User: How does a binder grip a site where exposed hydrophobic side chains lie among many lysines and arginines? It has to cover the greasy patches while accommodating the charges. My target is a bacteriocin-protection protein of the YdeI/OmpD-associated family, from Mycoplasmatota.

Target: MRIEFFKHETDFWNWLNQNYDSNEGLWIKFDKSKTSSTLSAYQALQTALCFGWIDGQIKSIDETYYMKYFKKRTSKSIWSTLNKKYANQLIKDKKMMPSGLLQIQKAKTDGRWEKSDKPPVDFNIEDFKFLLRSYPKAYETYLNFSASIQKTYALSYYTLKKPESRIRRLETIIQRLESGLKPM

Starting minibinder: DMDDLEIILEELGPVAEEVYLAAALAVDDGMDDEEELSEYLLVTANYYEDGDEQVRHLYETIKRIRQ

Structure prediction before any mutation:
Amino acid sequence: MRIEFFKHETDFWNWLNQNYDSNEGLWIKFDKSKTSSTLSAYQALQTALCFGWIDGQIKSIDETYYMKYFKKRTSKSIWSTLNKKYANQLIKDKKMMPSGLLQIQKAKTDGRWEKSDKPPVDFNIEDFKFLLRSYPKAYETYLNFSASIQKTYALSYYTLKKPESRIRRLETIIQRLESGLKPM
Amino acid sequence: DMDDLEIILEELGPVAEEVYLAAALAVDDGMDDEEELSEYLLVTANYYEDGDEQVRHLYETIKRIRQ
């Protein structure tokens, strides 16, 4: 288990310049304080994207520090809309390195890049409300939640492609709603 | 553990409640197809514009806590 602490963004950049092709990841320790002058998690993510790396797991160390795991992207690595936005800006700023461009090209070739831009085809919140009307307790609870939580419940249903998965998800949603459970 | 969960939720900030709910529902479903899980988590991350690996980590953390 390799754990590093970087004072400056350039220290992590230089490390990646020498290690970007490694199949072994790296734990980076970060100061929890927002006023720290050491490498921030945001700066580490920006640097990682330039070399085709991505952050992942987070672990608390103590009251002062936490750590994040950084690794080279694989053929299964997910590309979020946010990280695509960051990557496009890094290309525009001429900061993207060849190993970062390679990971982007791989994702474009195998469809992982495009997947993140496809909304649920049949998403409709009024249809979802109508579906819930068959379950009066769940329906009333659902209507009392905020618009954002209502949308999240509906999206959790519509993002599933398989009919049997949607059936299981709907049962889970109804049970949660009938119990009056808060989202968190 | 619970300290890890707190840090993840703090990083998610104003969208923490929504992203937690989406991840918790995947845990509660016992979703067993990795491709379906990955696609679900990816779409969830895109709608809330948080890091893609963070949503997966949140899912794994919730799963560990409930075991």
């Amino acid at each position: 288990m390799r754990i590093e602490f970087f004072k400056h963004e350039t220290d992590f950049w230089n490390w990646l310049n020498q290690n970007y092709d490694s199949n072994e990841g790296l734990w980076i320790k970060f100061d929890k304080s927002k006023t720290s002058s050491t490498l921030s998690a945001y700066q580490a993510l920006q640097t990682a994207l330039c070399f085709g790396w991505i952050d992942g797991q987070i672990k608390s160390i103590d009251e002062t520090y936490y750590m994040k795991y950084f690794k080279k992207r694989t053929s299964k690595s997910i590309w979020s809309t946010l990280n695509k936005k960051y990557a496009n800006q890094l290309i525009k700023d001429k900061k993207m390195m060849p190993s970062g461009l390679l990971q982007i090209q791989k994702a474009k070739t195998d469809g992982r890049w495009e997947k993140s831009d496809k909304p649920p085809v049949d998403f409709n919140i009024e249809d979802f409300k109508f579906l819930l009307r068959s379950y009066p307790k769940a329906y009333e609870t659902y209507l009392n939640f905020s618009a954002s939580i209502q949308k999240t419940y509906a999206l959790s249903y519509y993002t599933l492609k398989k009919p049997e998965s949607r059936i299981r998800r709907l049962e889970t949603i109804i049970q949660r709603l009938e119990s009056g459970l808060k989202p968190m | 553990d619970m300290d890890d969960l707190e840090i993840i939720l703090e990083e998610l900030g104003p969208v923490a409640e929504e992203v937690y709910l989406a991840a918790a529902l995947a845990v509660d479903d016992g979703m067993d197809d990795e491709e379906e899980l990955s696609e679900y988590l990816l779409v969830t991350a895109n709608y809330y514009e948080d890091g893609d690996e963070q949503v997966r980590h949140l899912y794994e953390t919730i799963k560990r806590i409930r075991q």

Expert: Nonpolar side chains can cover such patches, while acidic ones can pair with the surrounding positive groups. Every structure and binding effect here comes from computation, with no experimental measurement behind it. Each substitution is made in the working design, the best binder sequence so far.

User: Binder D52, in helix 4, touches target I78 and W79 and hydrogen-bonds to N83 and the S80 backbone. What does D52→Y do?

Expert: It gives a large predicted loss, with no reliable bound arrangement. Giving up those hydrogen bonds may be costly in this particular sequence, though the cause is uncertain. The working design stays unchanged.

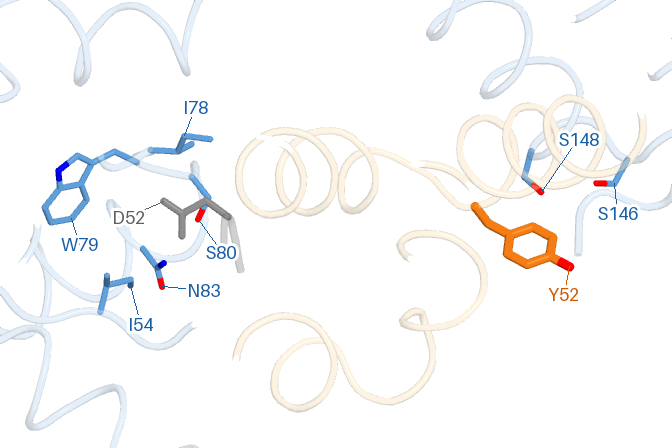
D52→Y is overlaid on the earlier pose, with the old side chain gray, the new one orange, and target residues including I78, W79, S80 and N83 blue. In every panel, a dashed line is a polar contact in that particular model; a bond that most other predictions lack is treated as absent in the text.

User: In helix 1, binder I7 rests against target I58, S60 and Y66. How about I7→R?

Expert: This design scores far below the working design and cannot be placed with confidence. A long, charged arginine probably suits this partly hydrophobic strand surface less well than isoleucine.

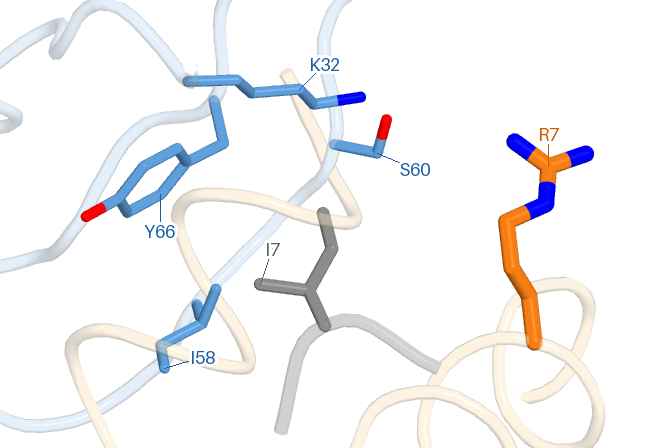
I7→R is superposed on the earlier pose beside target K32, I58, S60 and Y66.

User: Binder E36, in helix 3, touches target L160 and hydrogen-bonds to S165. What follows from E36→F?

Expert: It is a much poorer predicted binder. Phenylalanine still meets target L160 but cannot make the hydrogen bond. Binder L25, D29 and D33 also lose interactions with target R169, T172 and K162, respectively, suggesting that the ring unsettles the surrounding interface.

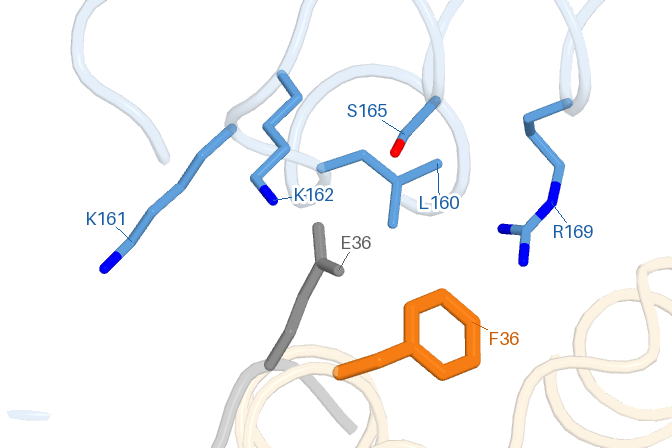
E36→F is shown with target L160, K161, K162, S165 and R169.

User: What about D4→R? This helix 1 aspartate lies against target K59 and hydrogen-bonds to the S60 backbone.

Expert: By the model, the design is far less likely to bind, and its position is unresolved. Arginine presumably sacrifices the hydrogen-bond acceptor while bringing positive charge beside a lysine.

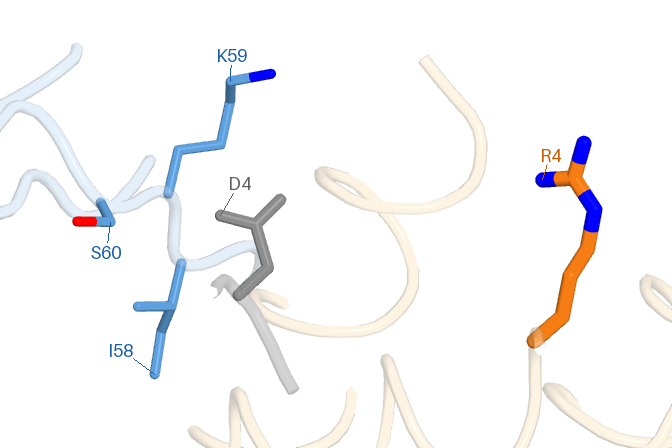
D4→R is laid onto the earlier pose near target I58, K59 and S60.

User: Binder A16, in helix 2, only grazes target M184. How does A16→L fare?

Expert: The predicted loss is large, and no dependable complex emerges. So faint a contact explains little, although the extra bulk might disturb the binder's own packing.

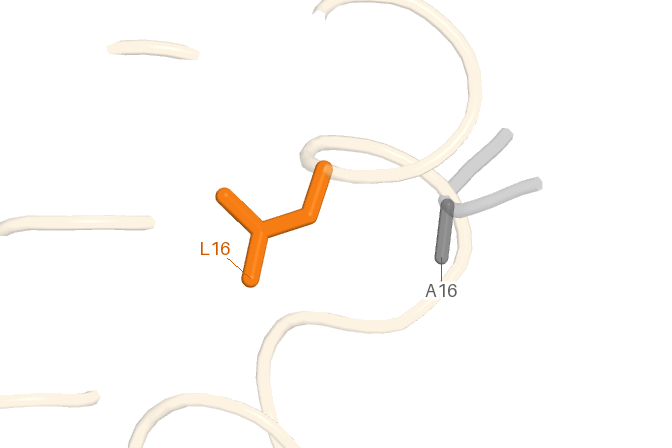
A16→L is overlaid on the earlier pose, with no target residue near enough to draw.

User: Its neighbor E17 lies against target I149, P183 and M184. What happens with E17→L?

Expert: That makes a much poorer predicted binder, with no clear placement. Leucine would seem suited to these nonpolar partners, so the contacts do not explain the result. Glutamate's reach or charge may matter.

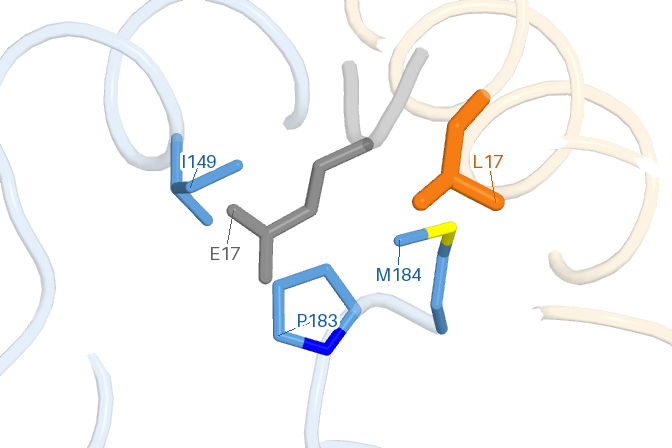
E17→L appears on the earlier pose with target I149, P183 and M184.

User: Further along helix 2, binder L25 nestles against target Y153, R169 and I173. And L25→A?

Expert: It scores far below the working design, leaving the bound geometry uncertain. Alanine is probably too short to cover the nonpolar surface that leucine buries.

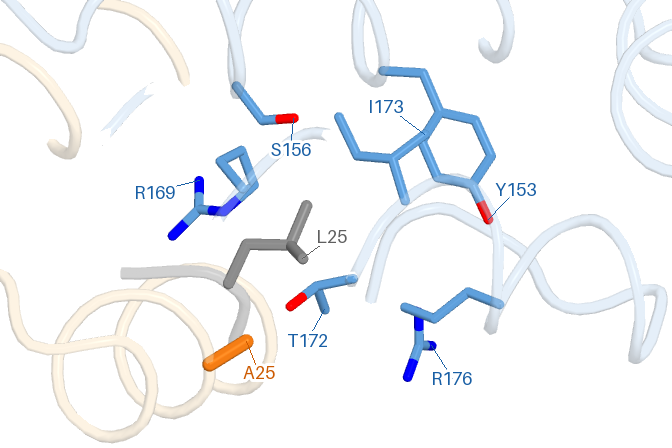
L25→A is shown among target residues including Y153, R169 and I173.

User: Binder Y20, on the same helix, leans on target M184. What does Y20→D give?

Expert: A large predicted loss, without a trustworthy pose. An aromatic ring offers methionine a broad surface, which a small, charged aspartate likely cannot replace.

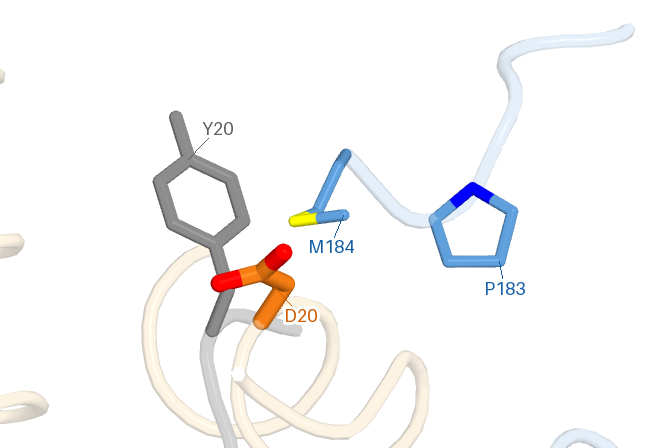
Y20→D is superposed on the earlier pose beside target P183 and M184.

User: Binder D28, also in helix 2, just brushes target T172 and R176. How does D28→K compare?

Expert: The model makes it much less likely to bind and finds no convincing placement. Even with little direct contact, turning a negative charge positive near target R176 could replace attraction with repulsion.

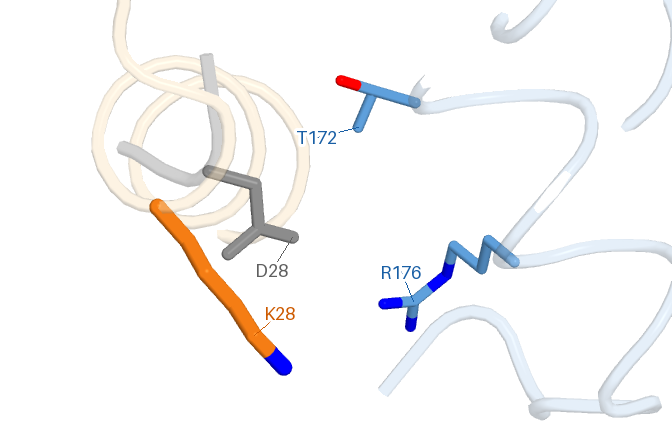
D28→K is laid onto the earlier pose near target T172 and R176.

User: In helix 4, binder H57 touches target Q57 and I58 and hydrogen-bonds to the I58 backbone. What about H57→F?

Expert: This design scores far lower, and its contacts cannot be assigned reliably. Phenylalanine retains a ring but lacks histidine's nitrogens, so the missing hydrogen bond is a plausible cause.

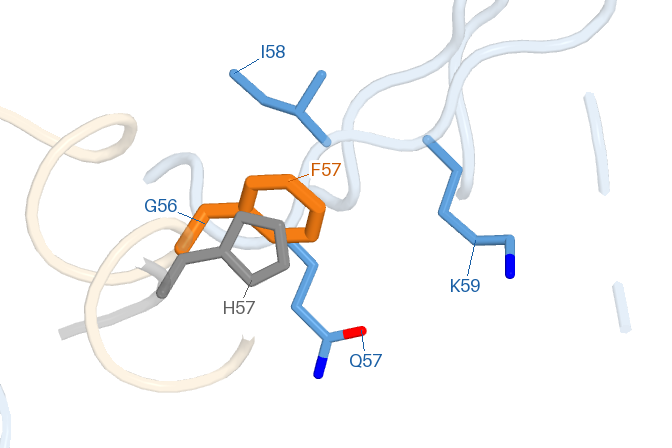
H57→F is overlaid on the earlier pose along target G56, Q57, I58 and K59.

User: Binder V43, in helix 3, sits against target T159. What is the effect of V43→H?

Expert: It is a far poorer predicted binder, with no well-defined complex. The larger, more polar histidine may not fit where valine does. The starting sequence remains the working design.

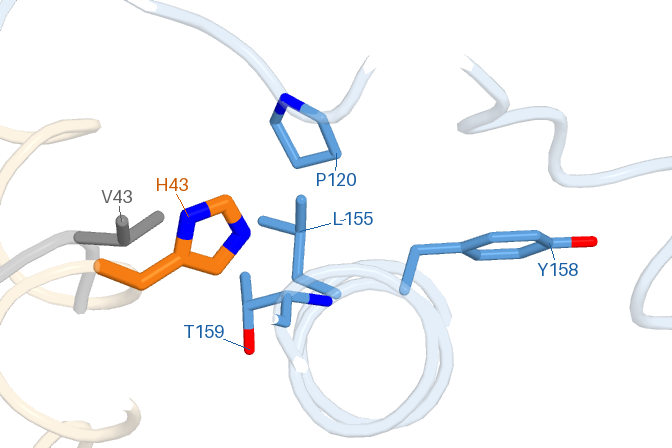
V43→H appears on the earlier pose with target P120, L155, Y158 and T159.

User: Binder D33, in a loop, forms a salt bridge with target K162. What does D33→E do?

Expert: It brings a predicted gain and is carried into the working design. The glutamate only skims target K162. Elsewhere, binder D28 now rests on target T172, and binder D52 adds contact with target N83 and a hydrogen bond from its own backbone to target S80. Binder N46 loses its contact with S80. The longer side chain may help indirectly, by letting the interface settle differently.

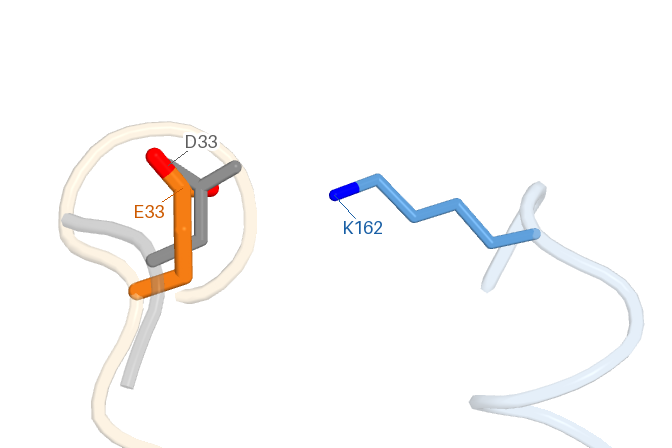
D33→E is shown beside target K162.

User: Binder E39, in helix 3, makes a salt bridge with target K161. How about E39→L?

Expert: It scores far below the new working design and yields no credible pose. Leucine cannot balance the lysine's charge, which probably accounts for the drop.

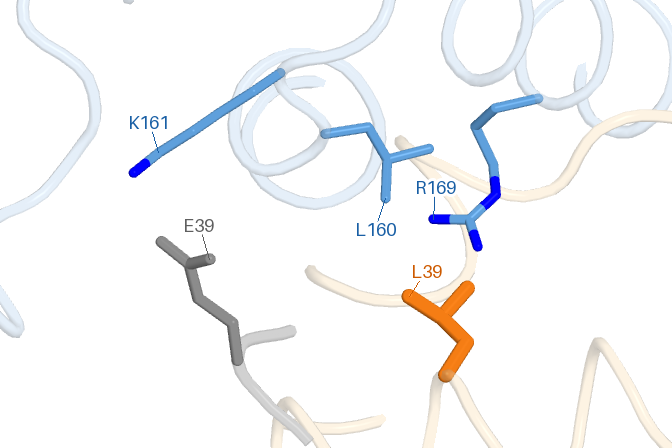
E39→L is superposed on the earlier pose near target L160, K161 and R169.

User: In helix 1, binder E11 now hydrogen-bonds to target Y66 and forms a salt bridge with K68. What happens with E11→S?

Expert: The design is less likely to bind, by the model, so E11 stays. Serine hydrogen-bonds to target K68, and the binder shifts. Binder V15 reaches target L82, and binder D50 meets target I54 and R73, but binder D4 and I8 lose their hold on target I58, K59 and S60. Glutamate's length and charge seem to help anchor helix 1.

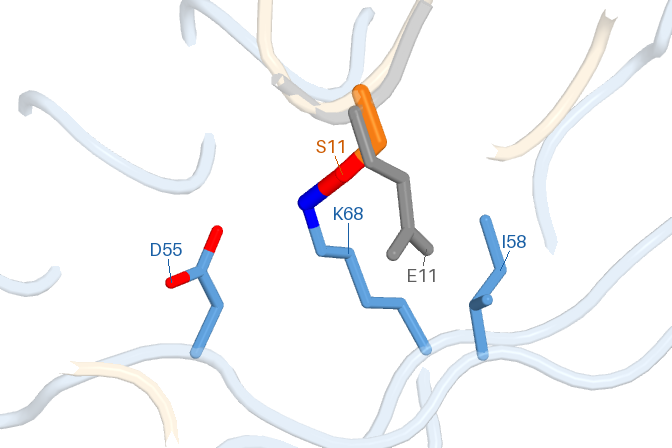
E11→S is shown near target D55, I58 and K68, with the old binder laid onto the new pose.

User: Binder E17 still contacts target I149, P183 and M184. What does E17→R give?

Expert: A large predicted loss, with the binder's placement uncertain. Since leucine also fares badly, the negative charge or shape of glutamate may be important, though no salt bridge is seen to explain it.

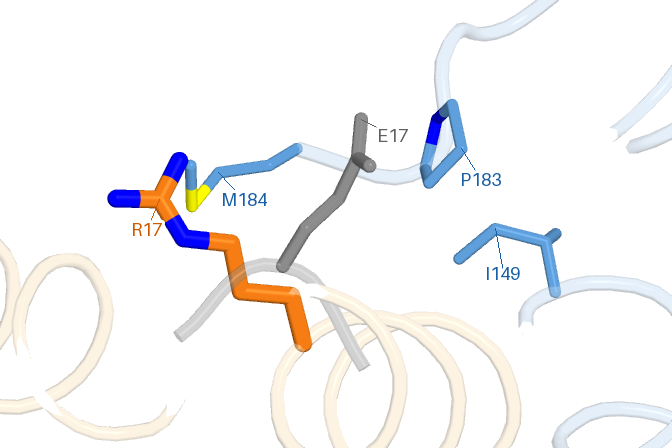
E17→R is overlaid on the earlier pose beside target I149, P183 and M184.

User: And H57→Q, where the binder's histidine touches target Q57 and I58 and bonds to the I58 backbone?

Expert: It scores about level with the working design, which keeps histidine. Glutamine preserves those interactions, with small contact changes elsewhere. Set beside phenylalanine, this suggests that hydrogen bonding matters more here than having a ring.

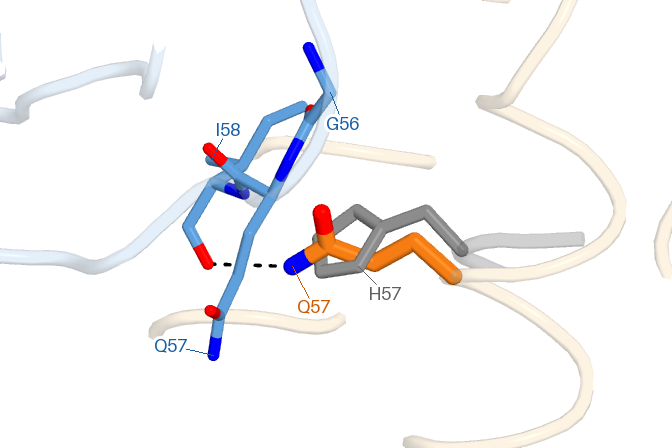
H57→Q is shown against target G56, Q57 and I58.

User: Binder D52 now touches target I54, I78, W79 and N83, pairs with R73, and hydrogen-bonds to S80 and N83. What does D52→Y do in this working design?

Expert: Here it makes a better predicted binder and is kept. Tyrosine rests only on target I78. Binder Y47 gains contact with target P119, and binder E53 hydrogen-bonds to target N83, though it also approaches the like-charged target D55. Binder D50 loses a backbone hydrogen bond to target S80.

Binder E53 may take over part of the aspartate's role. The earlier D52→Y design differs only in lacking D33→E, so the predicted effect depends on that loop residue, for reasons the contacts leave unclear.

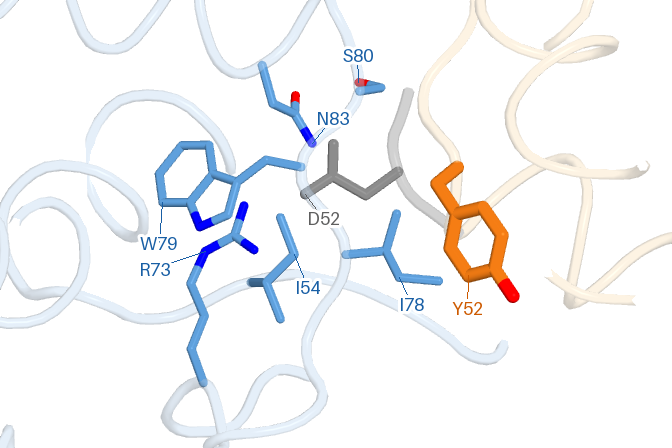
D52→Y is shown with target I54, R73, I78, W79, S80 and N83.

User: Which design comes out best overall?

Expert: The one combining D33→E and D52→Y, which scores far above the start.

Its sequence: DMDDLEIILEELGPVAEEVYLAAALAVDDGMDEEEELSEYLLVTANYYEDGYEQVRHLYETIKRIRQ

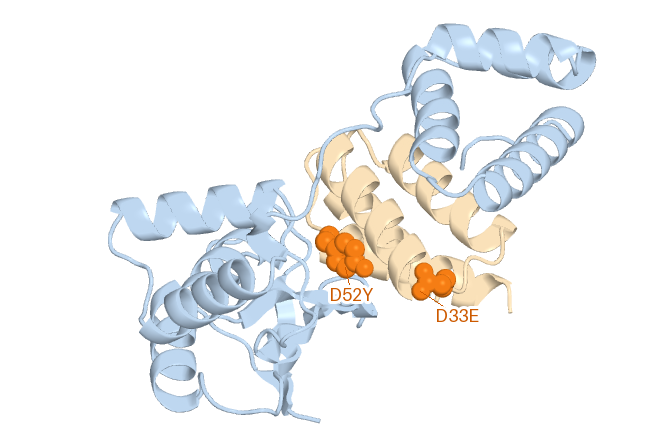
The whole final complex has the target in pale blue and the binder in pale orange, with the side chains from D33→E and D52→Y as orange spheres.

User: What does this target want from a binder?

Expert: The predictions favor nonpolar cover from binder I7 on target I58 and Y66, binder Y20 on target M184, and binder L25 on target Y153, with a compact V43 against target T159. Binder L21, Y40 and N46 also sit in the interface, but no substitution tests them.

Around these, they favor acidic side chains at binder positions 4, 11, 17, 28, 36 and 39, mostly near the target's lysines and arginines. Binder position 16 prefers alanine to leucine, and position 57 suits a hydrogen-bonding histidine or glutamine. Glutamate is favored at 33, and tyrosine at 52 only alongside it.

By the model, the changes to avoid are reversing or removing those acidic charges, shrinking or charging the hydrophobic contacts, and adding bulk at binder positions 16 and 43.